# Side-chain swaps in a minibinder against Ordospora ribosomal RNA-processing protein 42

The target was ribosomal RNA-processing protein 42 from Ordospora.

Target sequence: MIVKKLAIDGERLDYRRIDEQRPIEIEKYANSLFLSMGNTRVQVVFQSDVTRPYVDKPREGVIGFFASMAGRRHEKLLWFLNMVYVKQKCVDLESMCIKAGKEVMLVHIDFRFLSIDGNVYSIAVAGVNAALSAIGVSMNFLPKCFLYCSVERCILSDPTDDELDACDWHCIVVMKSRKEVVFFEKSGDGCGMLAIDEIINRSGINV

Starting binder sequence: RRLADFLDELIREAAASGSGSSWRIGAEPVTVEDLRLIAQFLREKGIDDLSSDDFDDEEDLQEFLRELEEFARRRR

The two are predicted to dock like this:
Amino acid sequence: MIVKKLAIDGERLDYRRIDEQRPIEIEKYANSLFLSMGNTRVQVVFQSDVTRPYVDKPREGVIGFFASMAGRRHEKLLWFLNMVYVKQKCVDLESMCIKAGKEVMLVHIDFRFLSIDGNVYSIAVAGVNAALSAIGVSMNFLPKCFLYCSVERCILSDPTDDELDACDWHCIVVMKSRKEVVFFEKSGDGCGMLAIDEIINRSGINV
Amino acid sequence: RRLADFLDELIREAAASGSGSSWRIGAEPVTVEDLRLIAQFLREKGIDDLSSDDFDDEEDLQEFLRELEEFARRRR
């Protein structure tokens, strides 16, 4: 496989350095965003409304995520976004309370991928951050998401789909700050844990 | 939260994932320093990847975790 042959020499098909992230371009519209990161392209449609809070959480707002890719619902991406923004308390849900027990803000964020060439996680985090900022939702921290993979023992930042297909393992990292990690998931075989120093160094530089 | 408790959670998550070598941070954030300590500890032990198969019983796991706590205490 050509990706594997190039990785042996620390090279990539798109001529990026092994530690290079693709830039994320954002076009803003009234209730939507268009984001592109190389050939990974997504439309983010967002809206806010008023709703009744959950009975067990009378002072908290509600955030709903929806994501589709090639006509299929992306369940792992939705779960990931809920973990980062809700479970790790990135969004200040209490600041979304209008009247306790009666009225809270409801935010919907819908990702409609137009094309995918790897790293849906980094572009999705960029999209949520921009959408929440546009709505005016208070955030306790601004998460930064990084994806890594290992091909022939070479750790590649922001892998393409071809690089992900060739990798032994991949790793999603979400930084709360230069000193704190709020999400870390390693998948696949090999020494993902032994690569932590390199992953931490690259992620810390880009926070 | 103790560093051993965090690594214990990671090892148990890897076992629950069914892949044996996949793992994920739990409900609490972790510091960069703590992740580096774990990486250094694993490197000194010659462990390339964490797996539930690395520990035959609970006693082996608890001894490993005690060694991690000692390792971390010396370096903090």

All structures and binding outcomes described here were predicted by computation, and none was measured experimentally.

## 1. p.Asp48Pro

The calculation was indifferent to p.Asp48Pro, and the parent sequence was retained. Binder Asp48, in a loop, only grazed target Cys191, Gly192 and Leu194. Proline lay just as loosely near Cys191, Gly192 and Met193, so no firm contact was gained or lost.

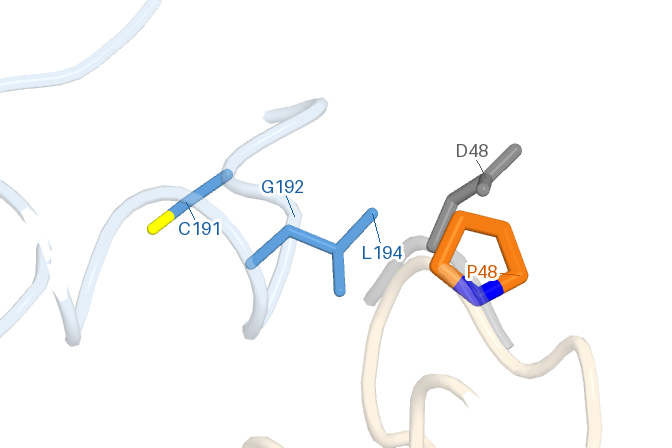
The p.Asp48Pro swap, with the old side chain gray, the new one orange, and target Cys191, Gly192 and Leu194 blue. Here and below, any dashes link polar atoms that lie close in one sampled model; the text counts only contacts that most of the models share.

## 2. p.Gly26Thr

The p.Gly26Thr mutant was neither favored nor disfavored and was set aside. The backbone of binder loop residue Gly26 had hydrogen-bonded to target Gln88. Threonine lacked that bond and merely brushed target Met83, Lys87 and Gln88.

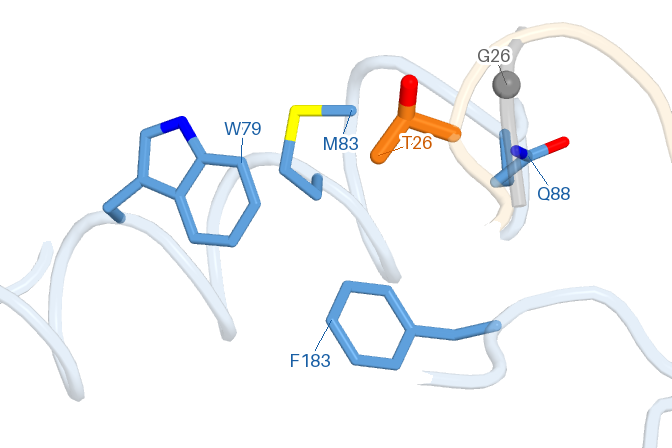
The p.Gly26Thr swap beside target Trp79, Met83, Gln88 and Phe183.

## 3. p.Ser22Asp

The p.Ser22Asp swap was strongly favored by the calculation and entered the parent sequence. Ser22, in the loop before the binder's strand, had only skimmed target Lys186, Ser187 and Gly188. Aspartate rested against Ser187 and hydrogen-bonded to the Gly188 backbone. A carboxylate readily accepts hydrogen bonds from backbone amides, which probably helped it secure this target loop.

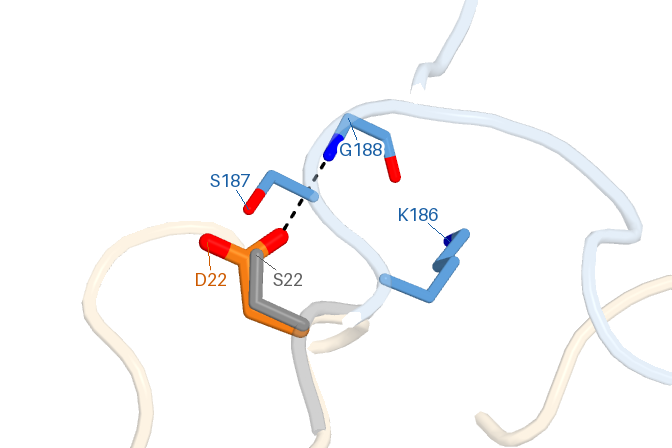
The p.Ser22Asp swap with target Lys186, Ser187 and Gly188.

## 4. p.Ser21Asn + p.Arg36Leu + p.Ala39Ser

The calculation favored p.Ser21Asn + p.Arg36Leu + p.Ala39Ser, and all three swaps were carried forward. In the binder loop, Asn21 kept the backbone hydrogen bond to target Lys186 but lost serine's bond to Gly188. In the binder's second helix, Leu36 lay against target Asp197, giving up arginine's salt bridge to that residue, its contact with Ile200 and its hydrogen bond to Asn201.

One turn along, Ser39 preserved alanine's contact with target Ile196 and added a hydrogen bond to the Met193 backbone. That bond may have offset the losses, but no swap could be credited individually.

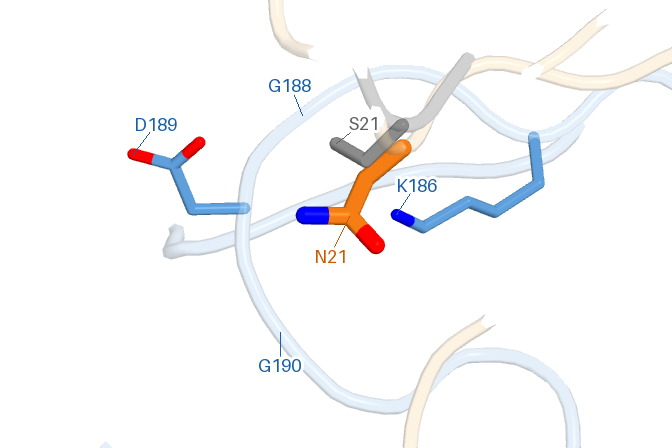
The p.Ser21Asn swap near target Lys186, Gly188, Asp189 and Gly190.

## 5. p.Leu42Phe

The p.Leu42Phe mutant was favored and became the parent sequence. Leu42, in the binder's second helix, had contacted target Met193, whereas phenylalanine reached both Met193 and Cys191. Binder Asn21 also gained contact with target Gly190. Aromatic rings pair well with sulfur-containing side chains, and the broader ring plausibly covered this nonpolar patch more fully.

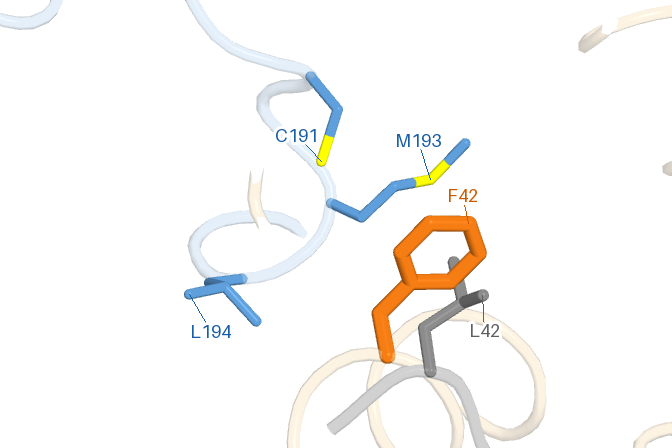
The p.Leu42Phe swap with target Cys191, Met193 and Leu194.

## 6. p.Ser19Gln

The calculation strongly disfavored p.Ser19Gln, which was discarded. Binder loop residue Ser19 had lightly touched target Gly188, while glutamine found no lasting contact. Binder Asn21 also lost target Gly190, and binder Asp48 lost a backbone hydrogen bond to target Cys191. The longer side chain may have shifted the loop, making the cost mostly indirect.

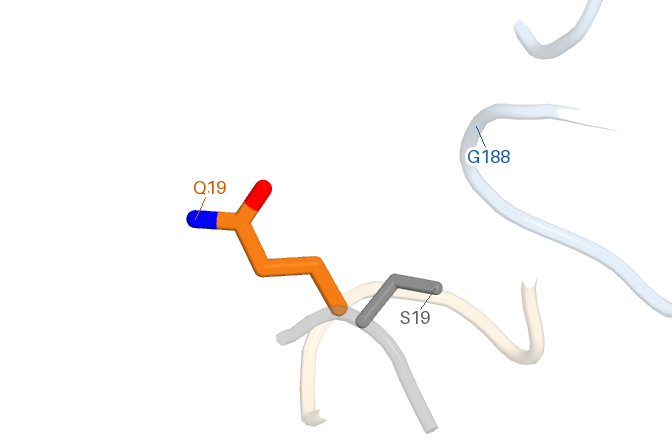
The p.Ser19Gln swap and target Gly188.

## 7. p.Arg24Ala

The p.Arg24Ala mutant was heavily disfavored and was not kept. From the binder's strand, Arg24 had lain against target Trp79, Phe183 and Glu185, forming a salt bridge with the glutamate. Alanine retained only a contact with Glu185, and neighboring binder Trp23 lost target Ile196. Arginine appeared to suit this site by offering both reach toward the aromatic rings and a complementary charge.

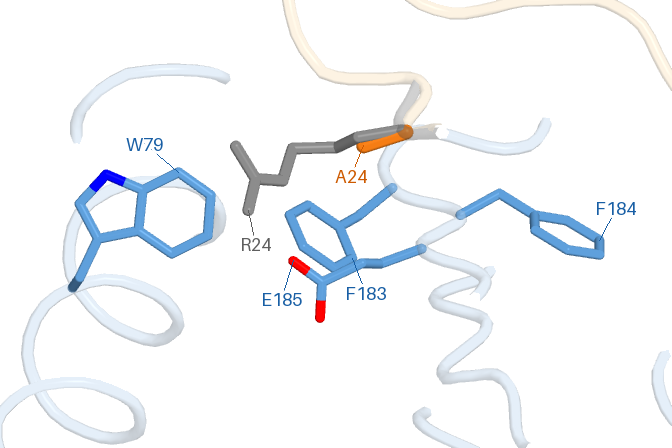
The p.Arg24Ala swap with target Trp79, Phe183, Phe184 and Glu185.

## 8. p.Leu10Ile + p.Glu13Thr + p.Asp49Glu

No preference emerged for p.Leu10Ile + p.Glu13Thr + p.Asp49Glu, so the parent sequence stood. In the binder's first helix, Ile10 settled against target Met193, which leucine had only grazed, and position 13 had no stable target contact with either residue. Loop residue Glu49 brushed target Cys191 as aspartate had. Binder Ile25 and Asp48 lost their packing against target Phe184 and Leu194, respectively, perhaps cancelling any gain.

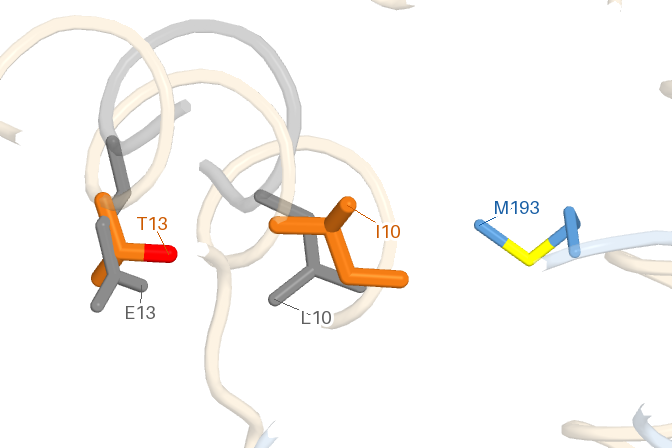
The p.Leu10Ile and p.Glu13Thr swaps with target Met193.

## 9. p.Ser39Leu

The p.Ser39Leu swap was strongly disfavored by the calculation and was dropped. Binder Ser39 had hydrogen-bonded to the target Met193 backbone and contacted Ile196, but the mutant could not be placed reliably on the target. Since both alanine and serine had been accommodated, leucine was probably too bulky for this face of the helix.

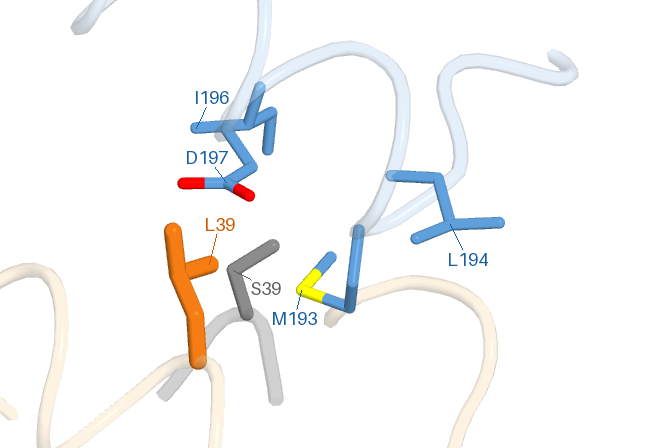
The p.Ser39Leu swap with target Met193, Leu194, Ile196 and Asp197.

## 10. p.Asp48Pro

Repeated in the current parent sequence, p.Asp48Pro was disfavored and was not adopted. Binder Asp48 by now formed a backbone-to-backbone hydrogen bond with target Cys191 and contacted Leu194. Proline, which has no amide hydrogen, touched both residues without the bond. Binder Trp23 and Phe42 also lost their links to Cys191, and Asn21 lost target Gly190, although binder Leu35 and Leu50 gained target Ile200 and Met193, respectively. The swap had probably been neutral earlier because this position had no such bond to lose.

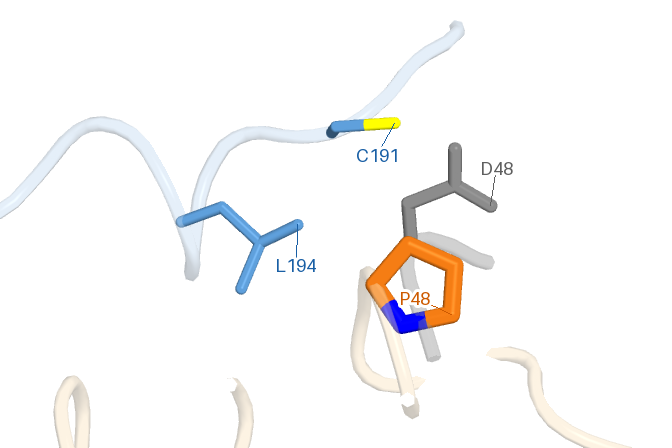
The p.Asp48Pro swap beside target Cys191 and Leu194.

## 11. p.Pro29Phe

The calculation disfavored p.Pro29Phe by a wide margin, leaving the parent sequence in place. Binder loop residue Pro29 had rested on target Glu180 and Val182. With phenylalanine, no trustworthy bound arrangement was obtained. Added bulk or the loss of proline's rigidity could have been responsible.

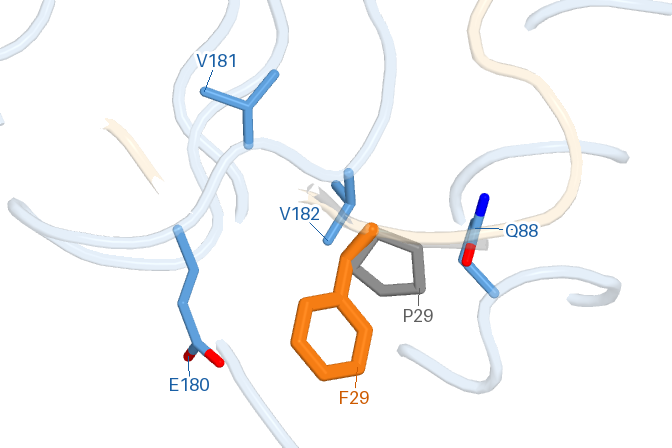
The p.Pro29Phe swap with target Gln88, Glu180, Val181 and Val182.

## 12. p.Asn21Ser + p.Trp23Asn + p.Gly26Ile

The p.Asn21Ser + p.Trp23Asn + p.Gly26Ile mutant was strongly disfavored and was discarded. Trp23, in the binder's strand, had contacted target Phe184, Lys186, Met193 and Ile196 and hydrogen-bonded to the Cys191 backbone. Asn23 kept only the packing and backbone pairing with Lys186. Binder Ser21 traded target Lys186 and Gly190 for a backbone bond to Gly188, while Ile26 kept the bond to target Gln88 and added Phe183 and Phe184.

Binder Asp22 lost both its contacts and Arg24 lost target Phe183, against gains at binder Ser39, Phe42 and Asp49. Removing the large indole from a hydrophobic patch was a likely cause, though no mutant isolated it.

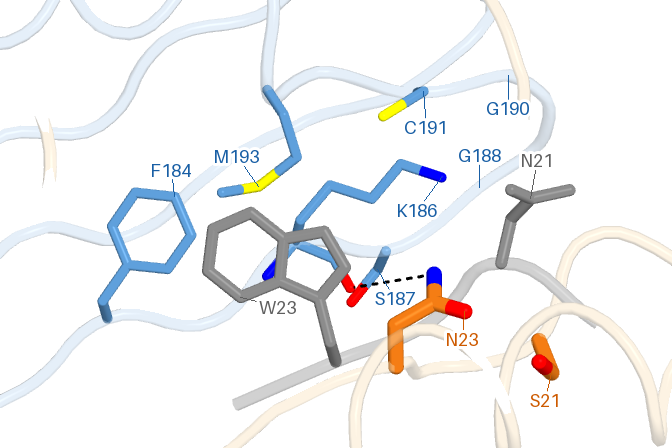
The p.Trp23Asn and p.Asn21Ser swaps with target Phe184, Lys186, Gly188, Cys191, Met193 and their neighbors.

## 13. p.Leu10Ile

Alone, p.Leu10Ile was neutral in the calculation and was not retained. Both side chains made only glancing contact with target Met193, suggesting that this binder helix position was peripheral to the interface.

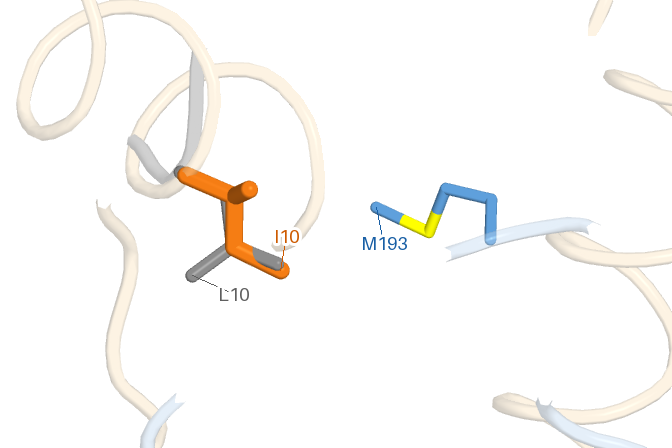
The p.Leu10Ile swap near target Met193.

## 14. p.Gly26Ser + p.Thr31Ser + p.Leu36Arg

The p.Gly26Ser + p.Thr31Ser + p.Leu36Arg mutant came out about level with the parent sequence, which was kept. Binder Ser26 preserved the backbone bond to target Gln88 and added Phe183, while loop position 31 remained marginal near target Lys179. Binder Arg36 recovered its salt bridge to target Asp197 and its interactions with Ile200 and Asn201. Binder Pro29 and Ile38, however, lost target Glu180 and Met193, respectively. In this combination, the extra polar contacts brought no net advantage.

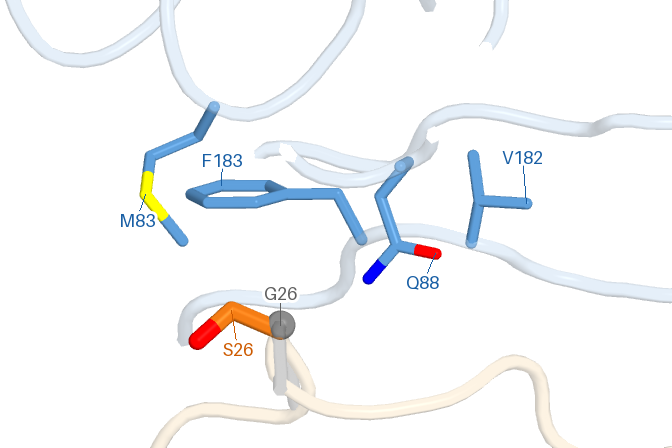
The p.Gly26Ser swap with target Met83, Gln88, Val182 and Phe183.

## 15. p.Val30Ile

The calculation disfavored p.Val30Ile, and valine was retained. Both residues at this binder loop position paired through the backbone with target Val181. Binder Leu35, however, exchanged Val181 for target Phe184 and Ile200. The added carbon may have disturbed nearby packing, but the contacts did not clearly explain the result.

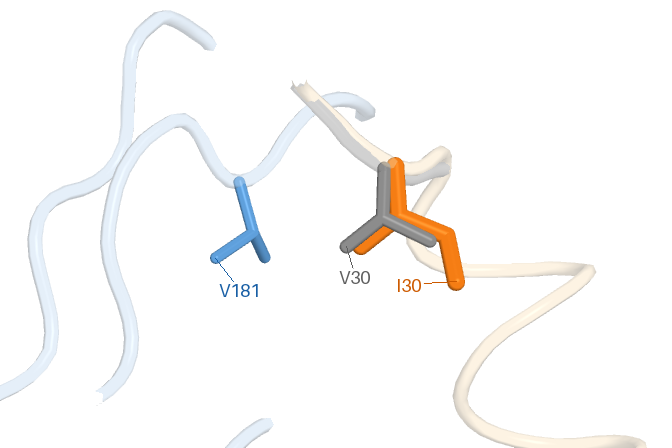
The p.Val30Ile swap beside target Val181.

## 16. p.Ser19Asp

The p.Ser19Asp swap was disfavored and was left out. Aspartate lost binder Ser19's faint contact with target Gly188 and formed no stable replacement. Together with the glutamine mutant, this suggested that the loop preferred a small residue, although so slight a contact offered little explanation.

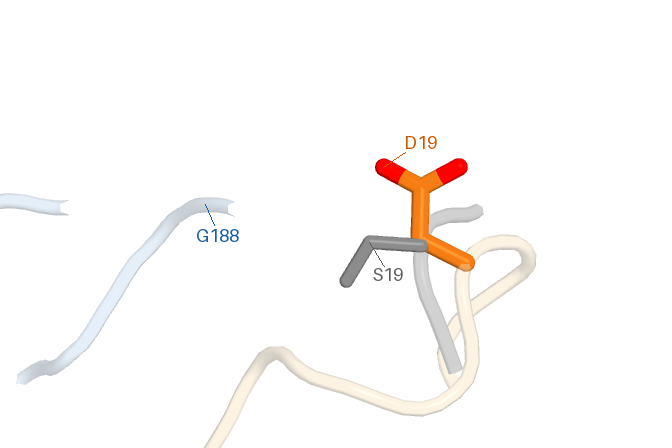
The p.Ser19Asp swap and target Gly188.

## Final design and predicted preferences

The best design was mutant 5, carrying p.Ser21Asn + p.Ser22Asp + p.Arg36Leu + p.Ala39Ser + p.Leu42Phe. The calculation strongly favored it over the starting binder, and its interface was predicted with confidence.

Final binder sequence: RRLADFLDELIREAAASGSGNDWRIGAEPVTVEDLLLISQFFREKGIDDLSSDDFDDEEDLQEFLRELEEFARRRR

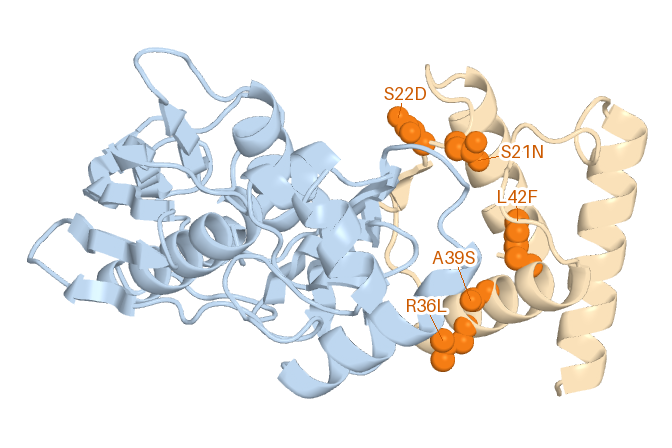
The final complex, with the target pale blue, the binder pale orange and side chains that differ from the start as orange spheres.

The predictions favored a binder that paired its backbone with the target's, joining binder Trp23, Ile25, Val30 and Val32 to target Lys186, Phe184, Val181 and Lys179, respectively. Along this stretch, they favored aspartate at binder position 22 to engage the target loop, arginine at 24 to span the aromatic residues and Glu185, and proline at 29. A large aromatic at 23 also appeared important, on the evidence of a combined mutant.

Around target Cys191, Met193 and Ile196, the preferred binder had a small residue at 39, phenylalanine at 42 and a backbone free to hydrogen-bond at 48. Both leucine and arginine were compatible with position 36, and modest swaps at 10, 13, 26, 31 and 49 were tolerated in the combinations tried.

The predictions argued against bulk at binder positions 29 and 39, shortening Arg24 and probably Trp23, isoleucine at 30, glutamine or aspartate at 19, and proline at 48 once that backbone had engaged the target.